Researcher: The target is a flavoprotein from Actinomycetes, with this sequence: MSARAEIPPFTPRRLLLVVTGAIQAAHAPYWVTWLRGAYPDLEVRSVLTRSALRFTTEQAMSALTGHEAHLDEWPAGAPPRALHVDLAEWADAIIVHPASAHYVARAALGLADTPSLLVLHASSAPIAIAPSLPPGLEDNPVYRANLDLLARRPNVVVSATRQARSATTGRSDARGAAPLTTALRDVEELLRKLSEFSGKAAG

The starting binder is a nanobody: QVQLQESGGGLVQPGGSLRLSCAASGDISSIYAMGWYRQSPGKQRELVATITSSGSTYHVYSVKGRFTISRENAKNAWYLQMNSLKPEDTGVYYCHARLKKFLGSWGQGTQVTVSS

How does it sit on the target?

Modeller: All structures and binding outcomes here are computed, and none is measured. Numbering runs sequentially along each chain, not by an antibody scheme.

The binder's CDR1 and CDR2 loops lie against the target's N-terminal stretch, from Ile7 to Arg13, and CDR2 also reaches target Ala38, Tyr39 and Asp41. CDR3 meets the target's Ser124 to Pro126 loop and the helix carrying Glu188 and Leu191. Framework residues touch that helix at Arg192 and Glu196.

Researcher: What's the effect of S54A with R98Y on binding?

Modeller: Negative, and strongly so in the prediction. Binder Ser54 hydrogen-bonds to target Asp41, while binder Arg98 hydrogen-bonds to Thr11, forms a salt bridge with Glu188 and rests against Leu191. Alanine lacks the hydroxyl and tyrosine the charge. The mutant cannot be placed reliably, and either change could be responsible.

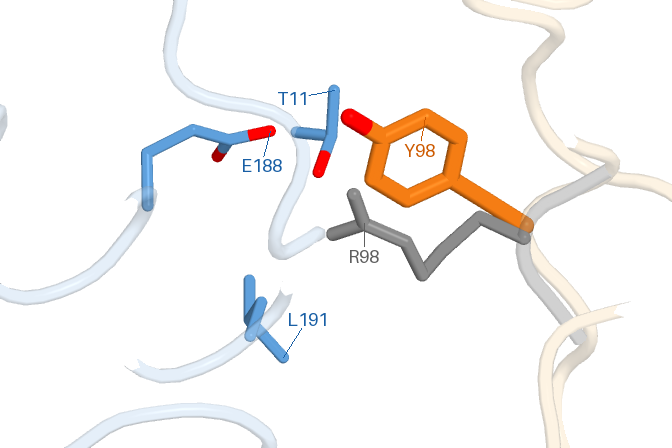
R98Y overlaid on the earlier pose near target Thr11, Glu188 and Leu191, with the old side chain gray, the new one orange and target residues blue. Only one of the repeated predictions is pictured each time, with dashes for its possible hydrogen bonds; some don't hold up in repeat predictions, and the text doesn't count them.

Researcher: Does S30R with S54K impair binding?

Modeller: No, predicted binding improves, and this becomes the working design. Binder position 30 has no lasting target contact either way. Lys54 lies against target Asp41 instead of hydrogen-bonding to it, and binder Ser56 picks up a hydrogen bond to that aspartate. A positive charge may suit the acidic neighbour, but neither change can be credited alone.

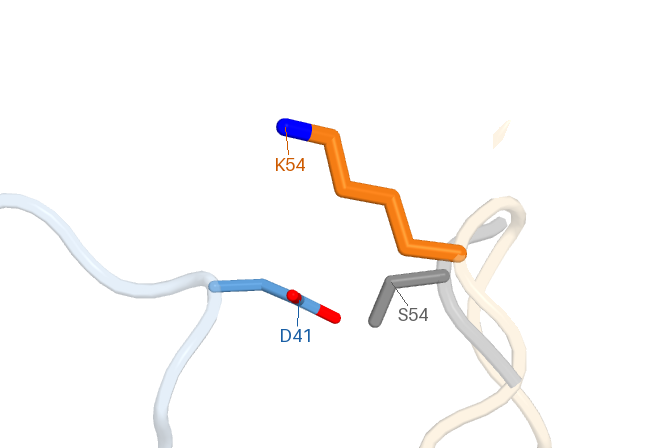
S54K beside target Asp41.

Researcher: How would you categorise M34L with L103R?

Modeller: As sharply affinity-reducing in the model. Binder Met34 makes no consistent contact, and Leu103 only grazes target Ser198, so the contacts don't explain why the mutant lacks a dependable pose.

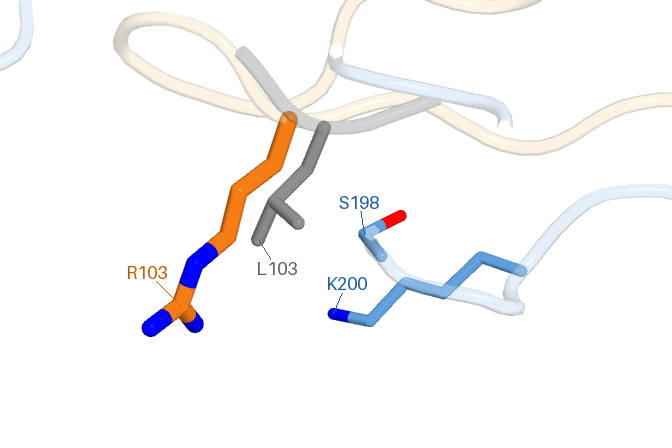
L103R near target Ser198 and Lys200.

Researcher: Is the nanobody a worse binder after T52S and Y58E?

Modeller: Yes, it is predicted to bind far worse, with no clear placement. Binder Thr52 hydrogen-bonds to target Asp41. Binder Tyr58 nestles against Ile7, Pro9 and Tyr39 and hydrogen-bonds to the backbone of Ala38. Serine keeps a hydroxyl, whereas glutamate brings charge to a largely nonpolar patch, making it the likelier cause, though this pair cannot establish that.

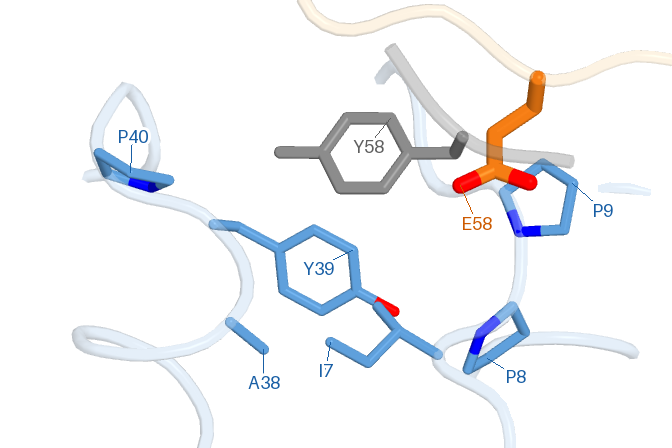
Y58E among target Ile7, Pro9, Ala38 and Tyr39.

Researcher: Is a mutant with R98Q and F102N likely to gain or lose affinity?

Modeller: It is expected to lose a great deal. Glutamine cannot reproduce binder Arg98's salt bridge to target Glu188, and the small, polar asparagine replaces a ring lying on target Ser124, Ala125 and Pro126. Either loss might explain why no convincing complex emerges.

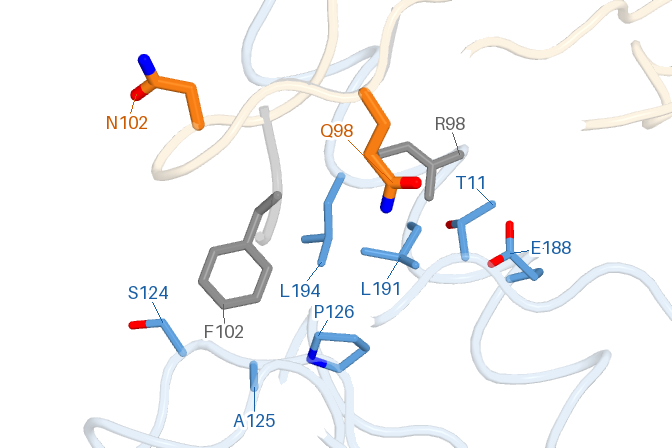
F102N and R98Q overlaid on the earlier pose, with target Thr11, Ser124 to Pro126 and Glu188.

Researcher: What's the effect of H96F with F102L?

Modeller: Negative, by the prediction. Binder Phe96 loses the histidine's hydrogen bond to target Ser195, while Leu102 still covers target Ser124 to Pro126 and also reaches Leu191. Elsewhere, binder Tyr32 gains contact with target Pro12, but binder Gln44, Thr50 and Tyr58 let go of Arg192, Pro9 and Ile7 respectively. That suggests a shift across the interface.

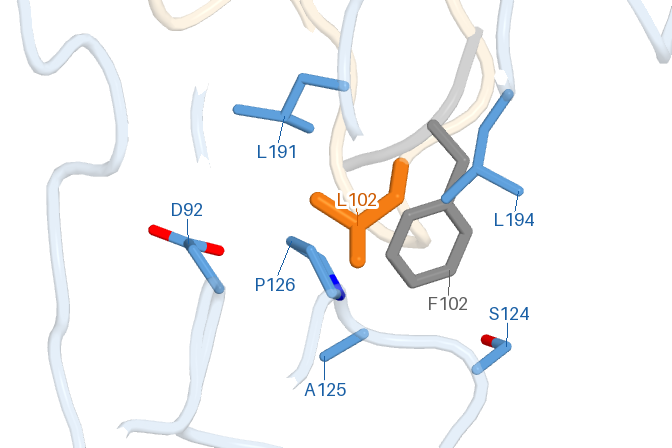
F102L near target Ser124, Ala125, Pro126 and Leu191.

Researcher: Does Y58L impair binding?

Modeller: Yes, modelled binding is severely impaired, and the pose becomes uncertain. Leucine is hydrophobic, but has neither the flat ring that meets target Ile7, Pro9 and Tyr39 nor a hydroxyl to offer the Ala38 backbone. Hydrophobicity alone seems insufficient.

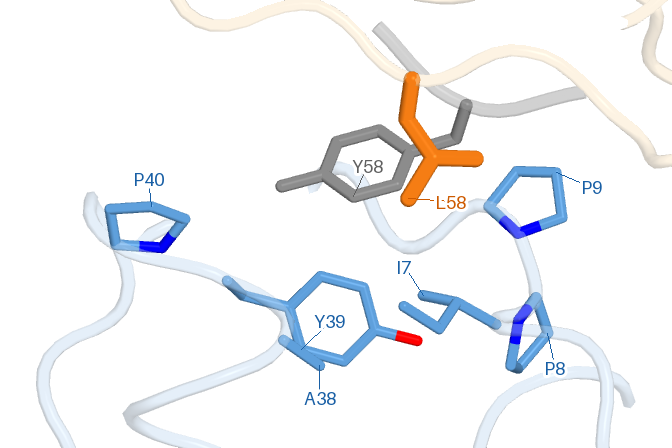
Y58L among target Ile7, Pro9, Ala38 and Tyr39.

Researcher: Is T50I affinity-enhancing, affinity-reducing or neutral?

Modeller: Strongly affinity-reducing, as computed. Binder Thr50 sits against target Pro9 and Thr11. The bulkier isoleucine may crowd that stretch, or the hydroxyl may be missed; without a trustworthy mutant structure, both remain possible.

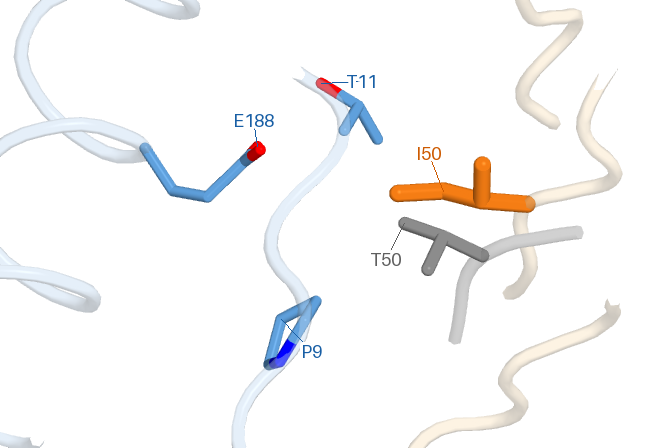
T50I near target Pro9, Thr11 and Glu188.

Researcher: Does Y58M make a worse binder than the working design?

Modeller: Yes, a far worse one in the prediction, with no settled position. Flexible methionine probably cannot match a rigid ring against target Ile7, Pro9 and Tyr39, and it too lacks a hydroxyl for Ala38.

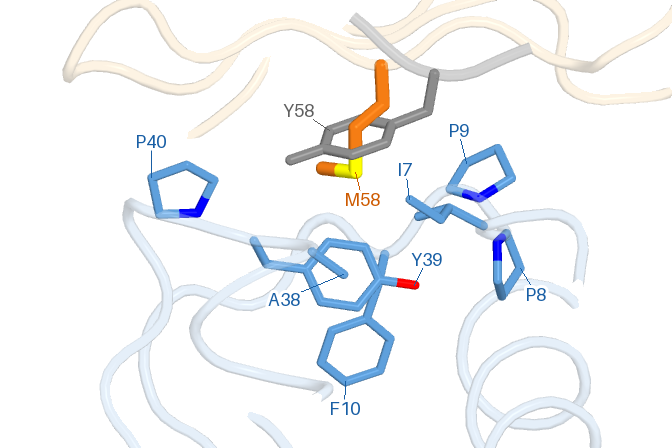
Y58M among target Ile7, Pro9, Ala38 and Tyr39.

Researcher: Is F102L alone likely to gain or lose affinity?

Modeller: A large loss is predicted. Binder Phe102's broad ring may fit target Ser124 to Pro126 better than leucine does. This mutant cannot be docked with confidence, although leucine keeps those contacts when paired with H96F. The contacts don't explain that difference.

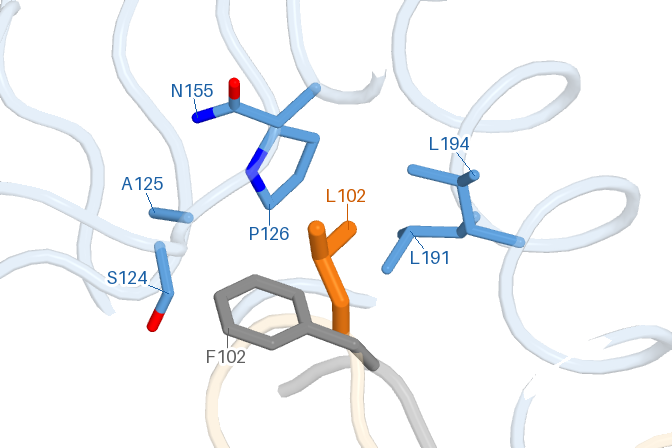
F102L beside target Ser124, Ala125, Pro126 and Leu194.

Researcher: What does S56G do to binding?

Modeller: Negative, heavily so in the model. In the working design, binder Ser56 supplies a hydrogen bond to target Asp41 that Lys54 does not. Glycine removes that hydroxyl and may loosen CDR2, which could explain the poorly defined complex.

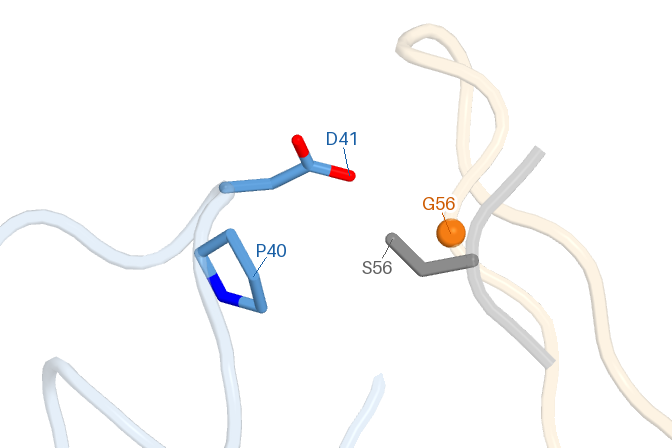
S56G beside target Pro40 and Asp41.

Researcher: Does K100G impair binding?

Modeller: No, it improves predicted binding and joins S30R and S54K in the working design. Neither residue at binder position 100 holds a target contact. Binder His96 actually loses its hydrogen bond to target Ser195, and Phe102 its contacts with Ala125 and Pro126. Glycine might ease the conformation of CDR3, but the contacts don't account for the gain.

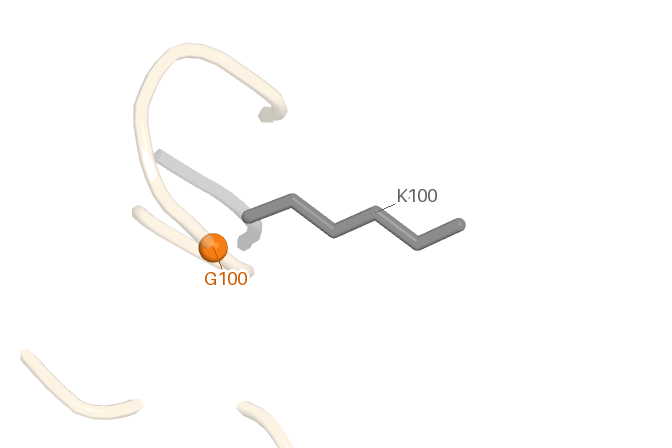
K100G, with no target residue close enough to draw.

Researcher: How would you categorise K101Q?

Modeller: As greatly affinity-reducing in the prediction. Binder Lys101 hydrogen-bonds to the backbone of target Ala88. Glutamine can donate hydrogen bonds too, but it is shorter and uncharged, so reach or charge may matter. There is no reliable mutant pose to show which.

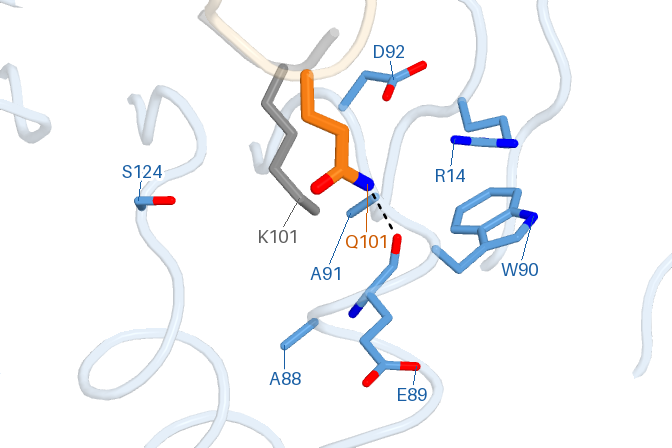
K101Q near target Ala88, Glu89, Ala91 and Asp92.

Researcher: Is it a worse binder after K54I and R98Q?

Modeller: Yes, it is expected to bind much worse, and its placement is unresolved. The binder gives up positive charges beside target Asp41 and Glu188. Every mutant replacing Arg98 fares badly, which points to its salt bridge, but each carries a second change.

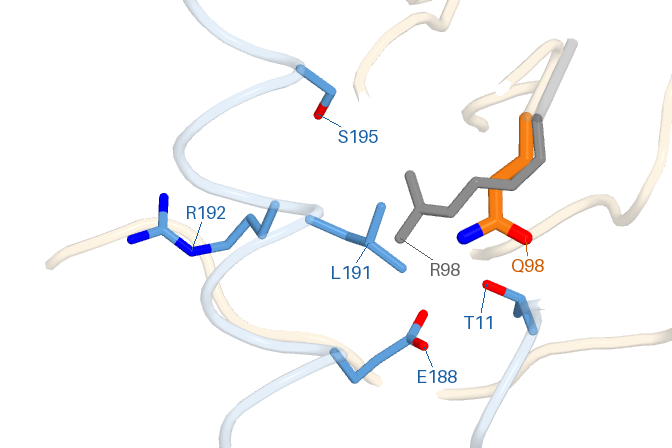
R98Q overlaid on the earlier pose near target Thr11, Glu188 and Leu191.

Researcher: Would A33V with Y58L gain or lose affinity?

Modeller: It is predicted to lose heavily, with no credible bound arrangement. Valine adds bulk where binder Ala33 touches target Thr11, and leucine again removes the ring beside target Pro9. Y58L is already damaging alone, so valine's own effect is unclear.

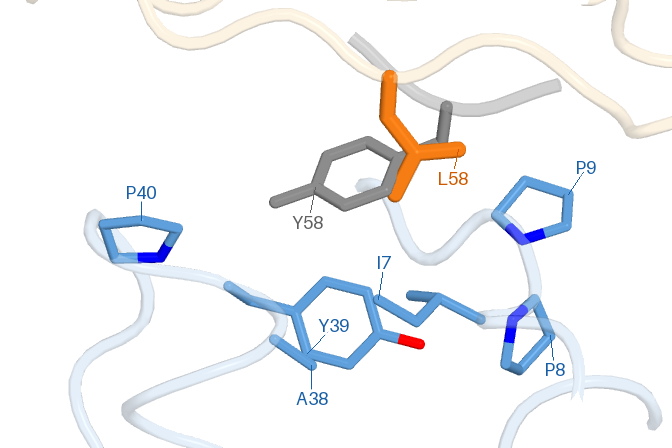
Y58L beside target Ile7, Pro9, Ala38 and Tyr39.

Researcher: What's the effect of K54S with G104S?

Modeller: Positive in the prediction, and both enter the working design. The restored binder Ser54 hydrogen-bonds to target Asp41 as Ser56 releases it. Binder Ser104 brushes target Ser195, where glycine has no regular contact, and Phe102 regains target Ala125 while leaving Leu194. The benefit could come from either change or both.

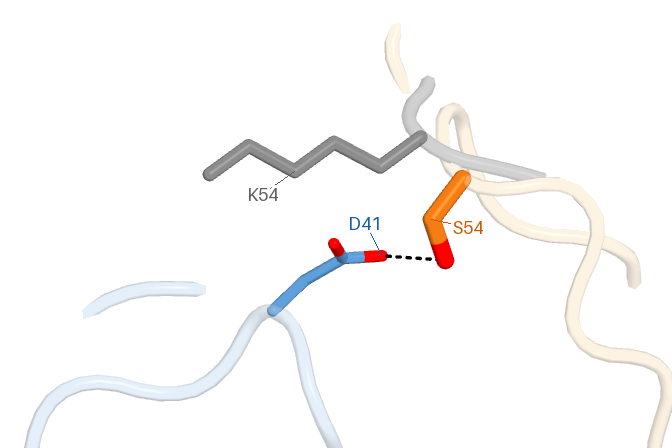
K54S beside target Asp41.

Researcher: Does S54G impair binding?

Modeller: Yes, computed binding is impaired. Binder Ser54's hydrogen bond to target Asp41 gives way to a glancing touch, with no replacement bond appearing. That suggests the hydroxyl is useful here.

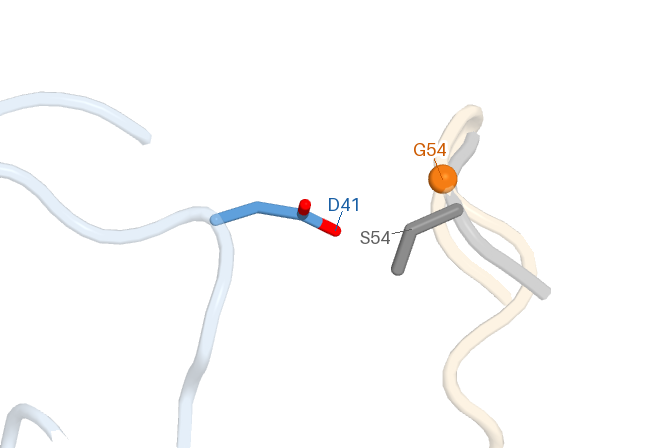
S54G beside target Asp41.

Researcher: How would you categorise Y32F with T50P?

Modeller: As strongly affinity-reducing in the model, leaving the pose in doubt. Binder Tyr32 leans on target Arg13, and Thr50 on Pro9 and Thr11. Phenylalanine keeps the ring, while proline removes a backbone hydrogen-bond donor and could distort the strand, but their effects aren't separated.

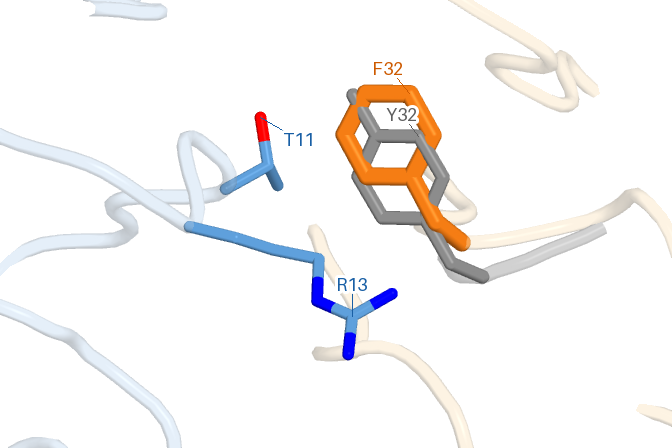
Y32F near target Thr11 and Arg13.

Researcher: Which design comes out best overall?

Modeller: The one carrying S30R, K100G and G104S, with position 54 back to serine. It has a confidently modelled interface and is predicted to bind far better than the start. Its sequence is: QVQLQESGGGLVQPGGSLRLSCAASGDISRIYAMGWYRQSPGKQRELVATITSSGSTYHVYSVKGRFTISRENAKNAWYLQMNSLKPEDTGVYYCHARLGKFLSSWGQGTQVTVSS

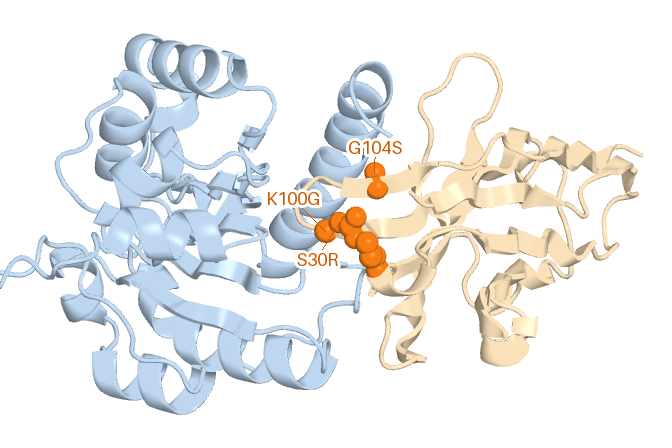
The whole final complex, with the target pale blue, the binder pale orange and side chains that differ from the start as orange spheres.

Researcher: So what does this target want from a binder?

Modeller: The predictions favor aromatic rings at two binder positions: Tyr58, for the patch around target Pro9 and the Ala38 backbone, and Phe102, for target Ser124 and Ala125. They favor a compact threonine at binder position 50 and a long, charged Lys101 reaching the backbone of target Ala88 and Ala91. Target Asp41 appears best served by hydroxyls, from binder Thr52 plus Ser54 or Ser56. Binder Arg98 is probably worth keeping opposite target Glu188. The framework's Tyr37, Gln44, Arg45 and Trp106 meet the target helix around Arg192 and Glu196, though no mutant tests them.

The predictions argue against swapping those rings for aliphatic side chains, enlarging position 50, removing the charges at 98 and 101, or putting glycine in place of a serine bonded to target Asp41. They favor keeping these contacts and varying positions with little direct contact, where all the retained changes lie, although M34L with L103R shows that such positions can be costly too.